# A helical minibinder against a Phenylobacterium metalloendopeptidase

The target is a peptidoglycan DD-metalloendopeptidase family protein from Phenylobacterium sp., and the sequence used may represent a single domain.

Target sequence: REHEGVDYVATAGQTVTAPISGYVSKIGYAYPDDQTLRFVEIDNPALHLTARVFYVDPGVAVGDAVAIGHPIGAAHSLQQRYRGITDHVHLEIAEAGQKVDAQRLILARNETVPVEAAGD

Starting binder, 92 residues: MPSSKKDVRKFVRKVHKEVKKTGDPDRGRRKLLRLLSSLYKKGNAKAMTAIAEEQRAIIEENASTKDKEMKKFLRDLVVIIGEIEYLLLKMQ

This is the structural model for those sequences.
């Protein structure tokens, strides 16, 4: 079974950052029945990458340019939908329109994970 | 064409100033791509990295702009950053 993305532990309100440099191409909903859980999509055609960061309250707008590591919003609590789950953000990266292993790409590129570590 | 990290950073800042003054982001983009091409042909990875670093600083400094032409330029800058990152991986 292929991995659809990578989860990063994040408490509600924690700053979420851009996992790639690009521009915000979409702000959408993770689920059709829940308008509180949203994603930010960042596109970079030069990298042939599109990243979606889920479970974030957006702090950016469609059309905004963001460099990797730039704040894009704050993590949204998952407790309303998934009582008892560890709160997290979910990252998906598509390369040339095909989902790829985001964790492998982050490690290979020495990229910042999409959340700031509290007291690292 | 500049080739040191310092002169490249100054060139990127000069282009930003020109775009701000003229409202012509396409001309600015072409100047930056021409510089990148020159540095890539010479294999000058350090100067290419300096372009990307200075572009990130400009994006951060101008993140709240409402000027449509400057917003276009910032989007062009992040695309160029992506191109630099791609090319640097190929040069390894």
């Amino acid at each position: 079974r292929e991995h659809e993305g990578v989860d990063y532990v994040a408490t509600a309100g924690q700053t979420v950052t851009a996992p790639i440099s690009g521009y915000v191409s979409k702000i959408g909903y993770a689920y059709p029945d829940d308008q509180t859980l949203r994603f930010v999509e960042i596109d970079n055609p030069a990298l042939h990458l599109t990243a979606r960061v889920f479970y974030v309250d957006p702090g950016v707008a469609v059309g905004d340019a963001v460099a990797i590591g730039h704040p894009i919003g704050a993590a949204h609590s998952l407790q309303q939908r998934y009582r008892g789950i560890t709160d997290h953000v979910h990252l998906e990266i598509a390369e040339a329109g095909q989902k790829v292993d985001a964790q492998r790409l982050i490690l290979a590129r020495n990229e910042t994970v999409p959340v700031e570590a509290a007291g690292d | 064409m500049p080739s040191s990290k310092k002169d490249v950073r100054k060139f990127v800042r000069k282009v930003h100033k020109e775009v701000k003054k003229t409202g012509d982001p396409d001309r600015g983009r072409r100047k930056l791509l021409r510089l990148l091409s020159s540095l890539y042909k010479k294999g000058n990875a350090k100067a290419m990295t300096a372009i990307a670093e200075e572009q990130r600083a400009i994006i951060e400094e101008n993140a709240s702009t409402k000027d449509k032409e400057m917003k276009k330029f910032l989007r062009d800058l992040v695309v160029i950053i992506g191109e630099i990152e791609y090319l640097l991986l190929k040069m390894q």

The site comprises the target's strand residues Tyr23, Asn44 and Gly63 to Val66, loop residues including Ser21, Gly22, Pro45 to Leu47, Ala67, Ile68 and His70, and the helical Ala108 and Arg109. The binder faces it with helices 3 and 4.

All structures and outcomes here are computed predictions, untested by experiment. Each trial modifies the best design so far and is compared with it, and substitutions are carried forward only if the modelled interface improves.

## Helices 3 and 4 along the Ala67 loop

Trial 1 introduces E69K/I81L, and the modelled interface improves greatly. The binder's Ile81 only grazes target Ser21, whereas Leu81 rests against target Ala67. Nearby, binder Val78 gains contact with target Val66, binder Val79 reaches target Ala46, and the backbone hydrogen bond to target Asn44 passes from Val78 to Val79. Binder position 69 makes no lasting target contact as either glutamate or lysine. Helix 4 may be better seated, but neither substitution can be credited alone. Both are carried forward.

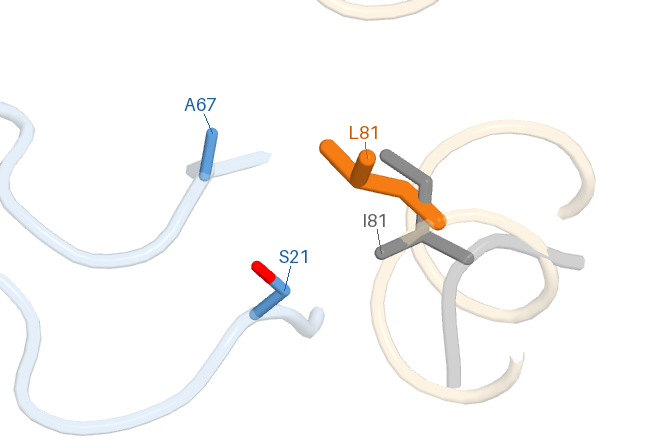
Binder substitution I81L beside target Ser21 and Ala67, with the old side chain gray, the new one orange and target residues blue. Throughout, dashed lines are the polar contacts of just the one model drawn; the text follows the consensus of the predictions, so the two can differ.

In trial 2, E60H makes the modelled interface deteriorate sharply. The binder's Glu60 lies against target His70, but the histidine variant cannot be placed with confidence. A flexible, acidic side chain may suit this neighbour better than a second imidazole ring.

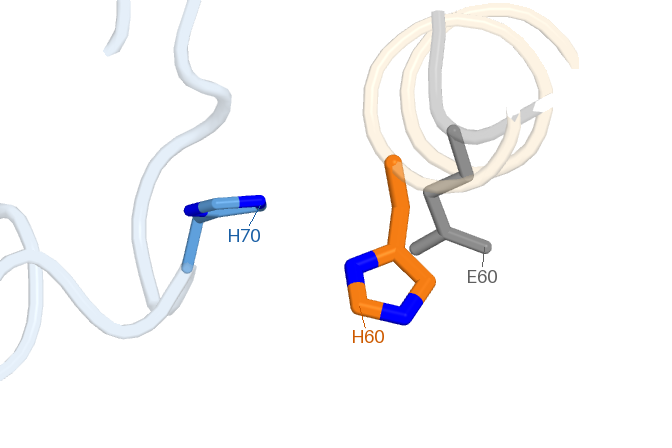
Binder substitution E60H near target His70.

Trial 3 combines R56A/L89M, with a large deterioration. Binder Arg56 touches target Ala67 and hydrogen-bonds to the backbone of Ile68, while Ala56 only brushes target Ala67 and His70. Binder Leu89 meets target Ala108 and Arg109, but Met89 holds no consistent contact. The Asn44 hydrogen bond also reverts to binder Val78. Losses at either substituted position could explain the result.

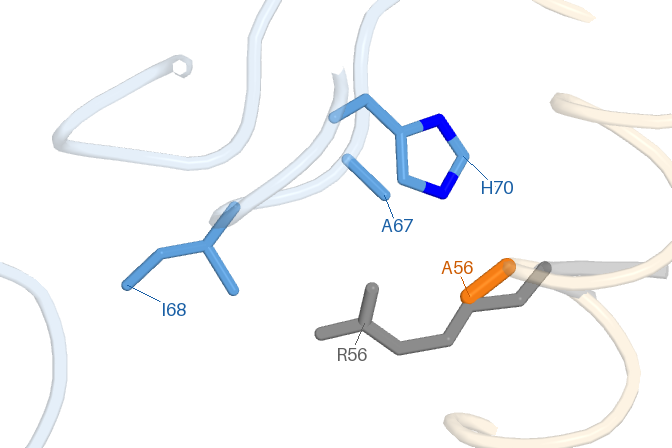
Binder substitution R56A with target Ala67, Ile68 and His70.

With R56K/E85D in trial 4, the modelled interface deteriorates severely, and the binder's position becomes uncertain. Both charges are conserved, but lysine lacks the guanidinium group of binder Arg56, and aspartate is shorter than binder Glu85, which hydrogen-bonds to target Ser21. Reach and geometry may therefore matter at one or both positions.

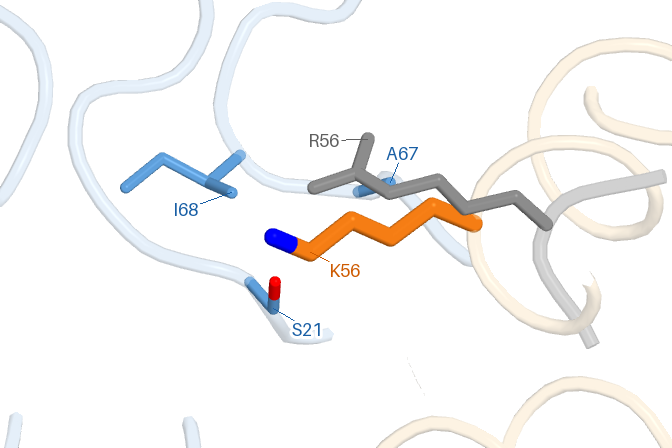
Binder substitution R56K with target Ser21, Ala67 and Ile68.

## The Tyr23 and Ala65 strands and their flanking loops

Trial 5 tests E60T/R75V, and the modelled interface again deteriorates sharply. No reliable arrangement emerges. Binder Glu60 reaches target His70, and binder Arg75 lies across target Tyr23 and Gly63. Short, beta-branched replacements may fail to span these gaps, and they also favor helices less.

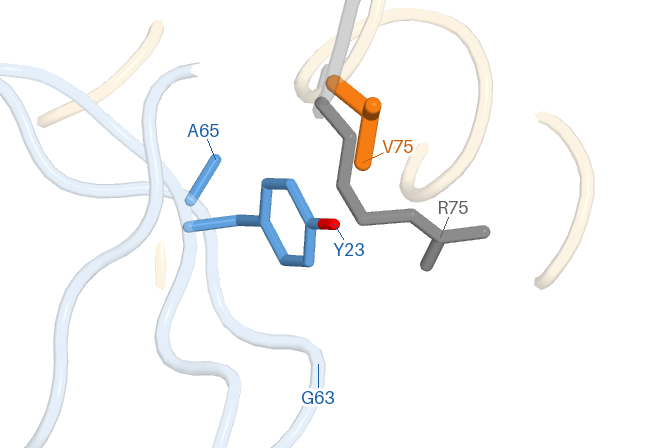
Binder substitution R75V with target Tyr23, Gly63 and Ala65.

A large deterioration follows V79P/L89Y in trial 6, leaving the binder without a dependable placement. Binder Val79 nestles among target Tyr23, Pro45 and Ala46, with its backbone hydrogen-bonded to Asn44. Proline could distort the helix here, while tyrosine may be too bulky where binder Leu89 meets target Ala108 and Arg109.

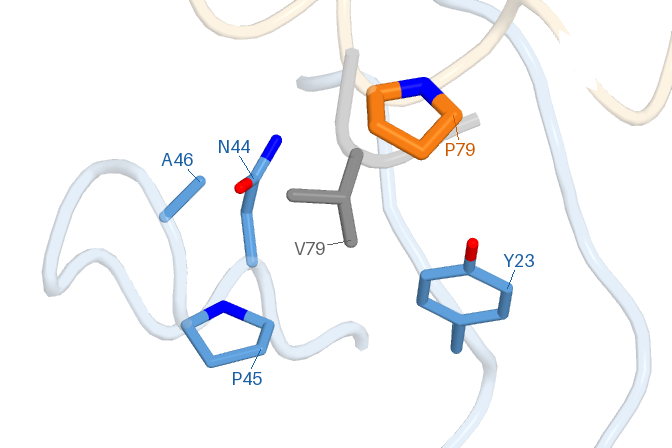
Binder substitution V79P with target Tyr23, Asn44, Pro45 and Ala46.

Trial 7 makes I59K/E83Q, and the modelled interface deteriorates greatly, with no well-defined docking. Lysine puts a charge where binder Ile59 covers the methyl group of target Ala65. Binder Glu83 has only glancing contact with target Ala46 and Leu47, so I59K is the likelier cause, although it is not tested alone.

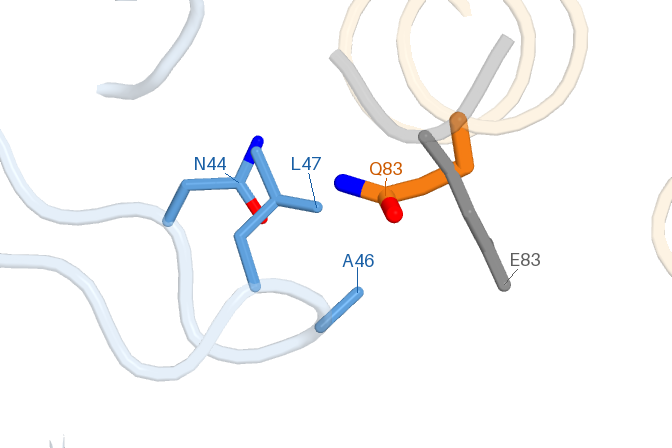
Binder substitution E83Q, overlaid on the earlier design's pose, with target Asn44, Ala46 and Leu47.

In trial 8, R56M/V79L produces a severe deterioration and an unresolved binding geometry. Methionine cannot reproduce the hydrogen bond from binder Arg56 to the target's Ile68 backbone. Leucine extends further than binder Val79 and may crowd target Tyr23 and Pro45. The two effects cannot be separated.

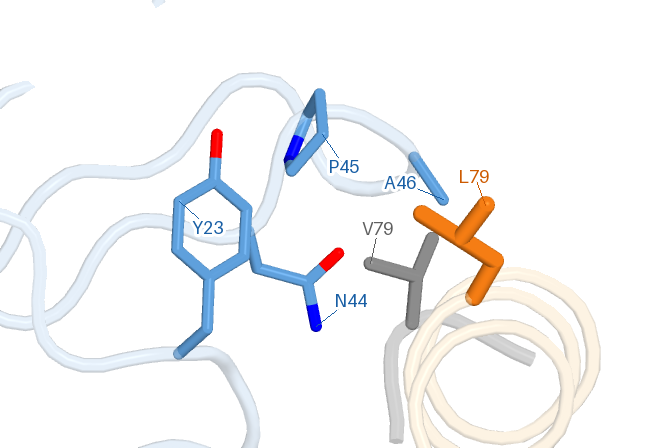
Binder substitution V79L with target Tyr23, Asn44, Pro45 and Ala46.

## The end of helix 4 near Arg109 and Ser21

Trial 9 introduces L89N alone, and the modelled interface deteriorates sharply. The binder is no longer confidently positioned. Its Leu89 offers a nonpolar surface to target Ala108 and Arg109, which a shorter, polar asparagine probably cannot supply. This isolates position 89 as a sensitive one.

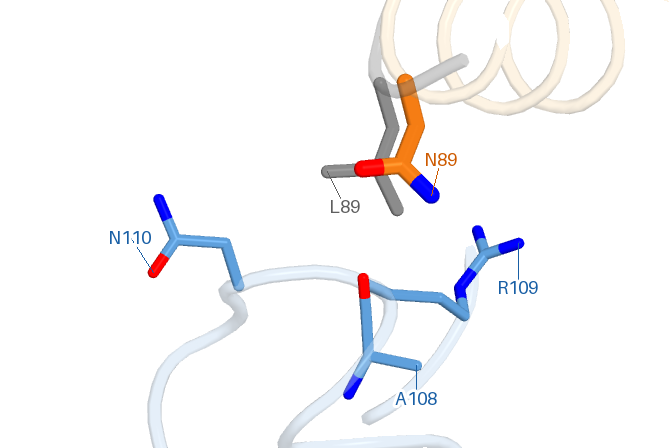
Binder substitution L89N, overlaid on the earlier design's pose, with target Ala108, Arg109 and Asn110.

For L81I/E85R in trial 10, the deterioration is also large, and no credible complex is predicted. Binder position 81 reverts from the leucine that touches target Ala67. Arginine replaces binder Glu85, the hydrogen-bond partner of target Ser21, and brings a positive charge that target Arg109 could repel.

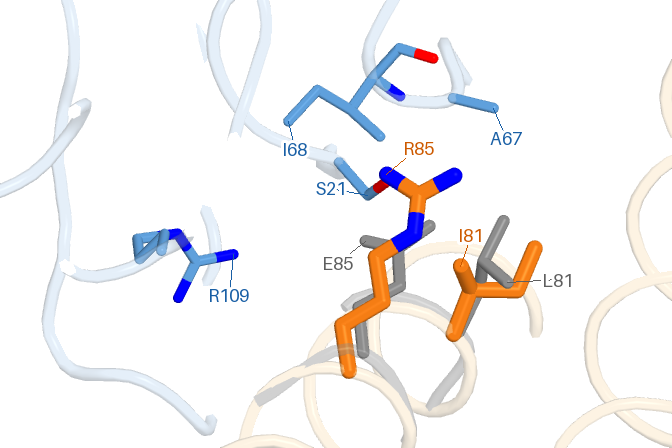
Binder substitutions E85R/L81I, overlaid on the earlier design's pose, with target Ser21, Ala67, Ile68 and Arg109.

## The middle of helix 4 over Gly22 and Tyr23

Trial 11 tests V78L, and the modelled interface deteriorates greatly. Binder Val78 is enclosed by target Ser21, Gly22, Ala65 and Val66, whereas the leucine variant has no trustworthy placement. Because target Gly22 has no side chain, this surface probably offers little give for a larger residue.

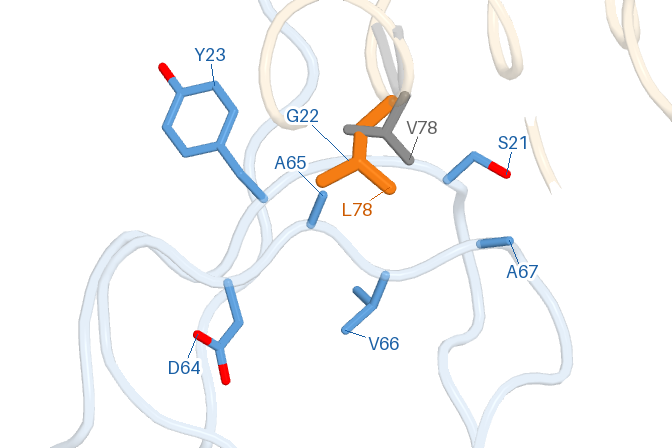
Binder substitution V78L, overlaid on the earlier design's pose, with target Ser21 to Tyr23 and Asp64 to Ala67.

Trial 12 tests V78A, and the modelled interface improves. Binder Ala78 keeps contact with target Gly22 and Ala65 but gives up Ser21 and Val66. Meanwhile, binder Arg75 gains a hydrogen bond to the backbone of target Gly63, and binder Leu81 gains contact with target Ser21. The smaller side chain seems to let the helix settle closer, consistent with the leucine result. V78A is carried forward.

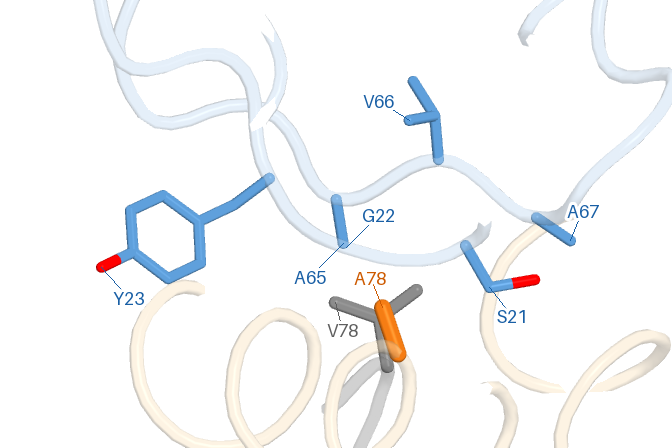
Binder substitution V78A with target Ser21 to Tyr23 and Ala65 to Ala67.

With R75M in trial 13, the modelled interface is essentially unchanged. Binder Met75 lies against target Tyr23 and Gly63 as arginine does, but without the hydrogen bond. Contact from a long side chain appears to matter more here than charge or that bond. Arg75 is retained.

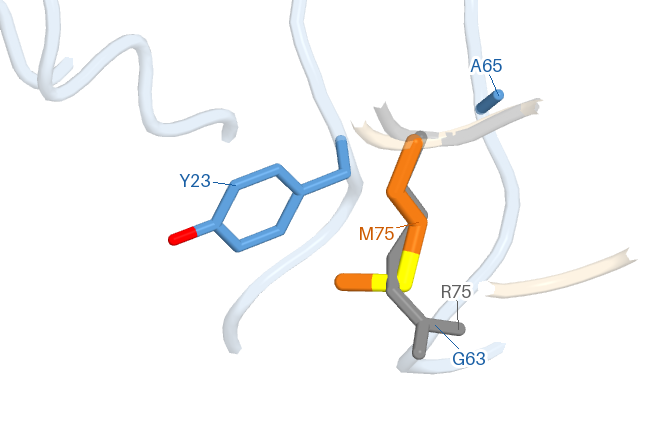
Binder substitution R75M with target Tyr23, Gly63 and Ala65.

Trial 14 makes L81I alone, and the modelled interface holds about steady. Binder Ile81 keeps the contact with target Ser21 and loses that with Ala67. This points to E85R as the problem in trial 10 and cautions against crediting leucine for trial 1, although both of those trials had valine at binder position 78. Leu81 stays.

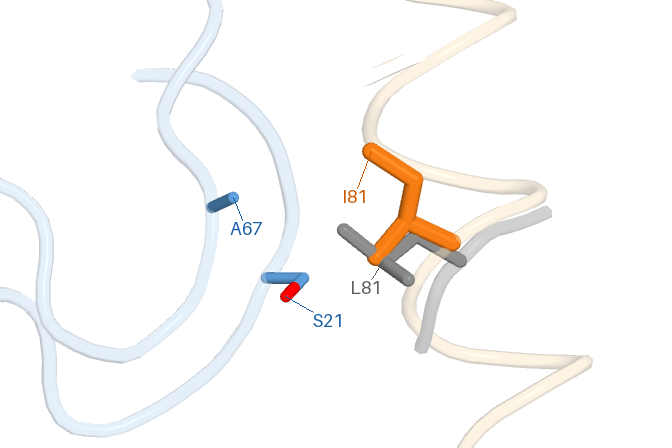
Binder substitution L81I with target Ser21 and Ala67.

## Helix 4 between Asp64 and the Asn44 loop

In trial 15, G82A/E85K brings a large deterioration, and the binder's placement is unreliable. Binder Gly82 skims target Ser21, Asn44 and Leu47, so even a methyl group might crowd them. Lysine also removes the carboxylate with which binder Glu85 engages target Ser21. Either substitution could be responsible.

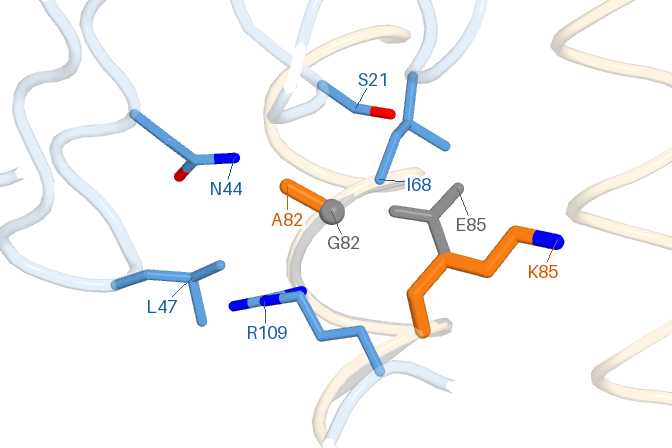
Binder substitutions G82A/E85K, overlaid on the earlier design's pose, with target Ser21, Asn44, Leu47, Ile68 and Arg109.

Trial 16 combines K71E/V79F, and the modelled interface deteriorates severely, with no convincing docking. Binder Lys71 forms a salt bridge with target Asp64, which glutamate would turn into a repulsion. Phenylalanine may also overfill the space that binder Val79 occupies beside target Tyr23, Pro45 and Ala46.

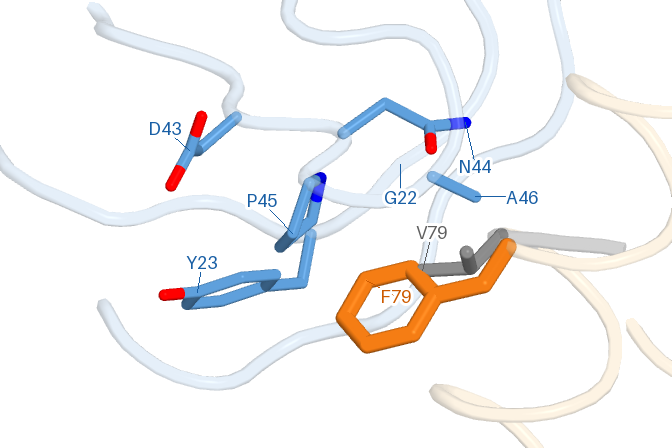
Binder substitution V79F with target Gly22, Tyr23 and Asp43 to Ala46.

Trial 17 pairs K71Y/V79Q, and a sharp deterioration leaves the complex poorly defined. Tyrosine cannot preserve the salt bridge to target Asp64, and glutamine puts a longer, polar group into the largely nonpolar niche of binder Val79. Their separate contributions are unknown.

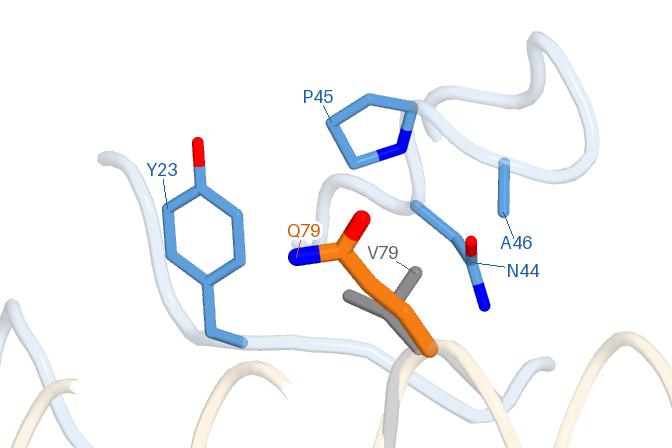
Binder substitution V79Q with target Tyr23, Asn44, Pro45 and Ala46.

## The whole interface

The best design overall comes from trial 12 and carries E69K/V78A/I81L. Its modelled interface is confidently predicted and greatly improved over the start.

Final binder: MPSSKKDVRKFVRKVHKEVKKTGDPDRGRRKLLRLLSSLYKKGNAKAMTAIAEEQRAIIEENASTKDKKMKKFLRDLAVILGEIEYLLLKMQ

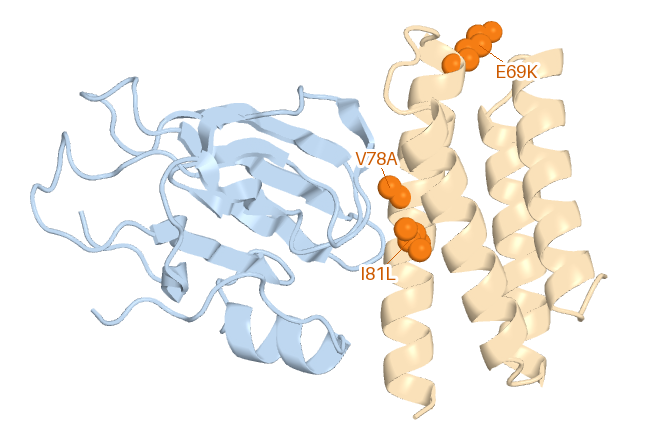
The final complex, with the target pale blue, the binder pale orange and side chains that differ from the start as orange spheres.

The predictions favor a closely seated helix 4, with a small residue at binder position 78 over target Gly22 and Ala65. Alanine does better there than valine, and leucine much worse. They also favor leucine over asparagine at binder position 89, beside target Arg109, and glutamate over histidine at position 60, near target His70. Some latitude exists at binder position 75, where arginine or methionine can cover target Tyr23 and Gly63, and at position 81, where leucine or isoleucine serves alongside Ala78.

Other preferences are less certain because they rest on paired substitutions. The predictions favor keeping the binder's compact Val79 against target Tyr23, Pro45 and Ala46, its nonpolar Ile59 on target Ala65, and its Gly82. They likewise favor the polar links from binder Arg56 to the target's Ile68 backbone, binder Lys71 to target Asp64, and binder Glu85 to target Ser21. Binder Tyr86 touches target Leu47 but is never varied. The changes to avoid, on this computed evidence, are added bulk in the middle of helix 4, polar groups at nonpolar contacts, and charge reversal at binder positions 71 and 85.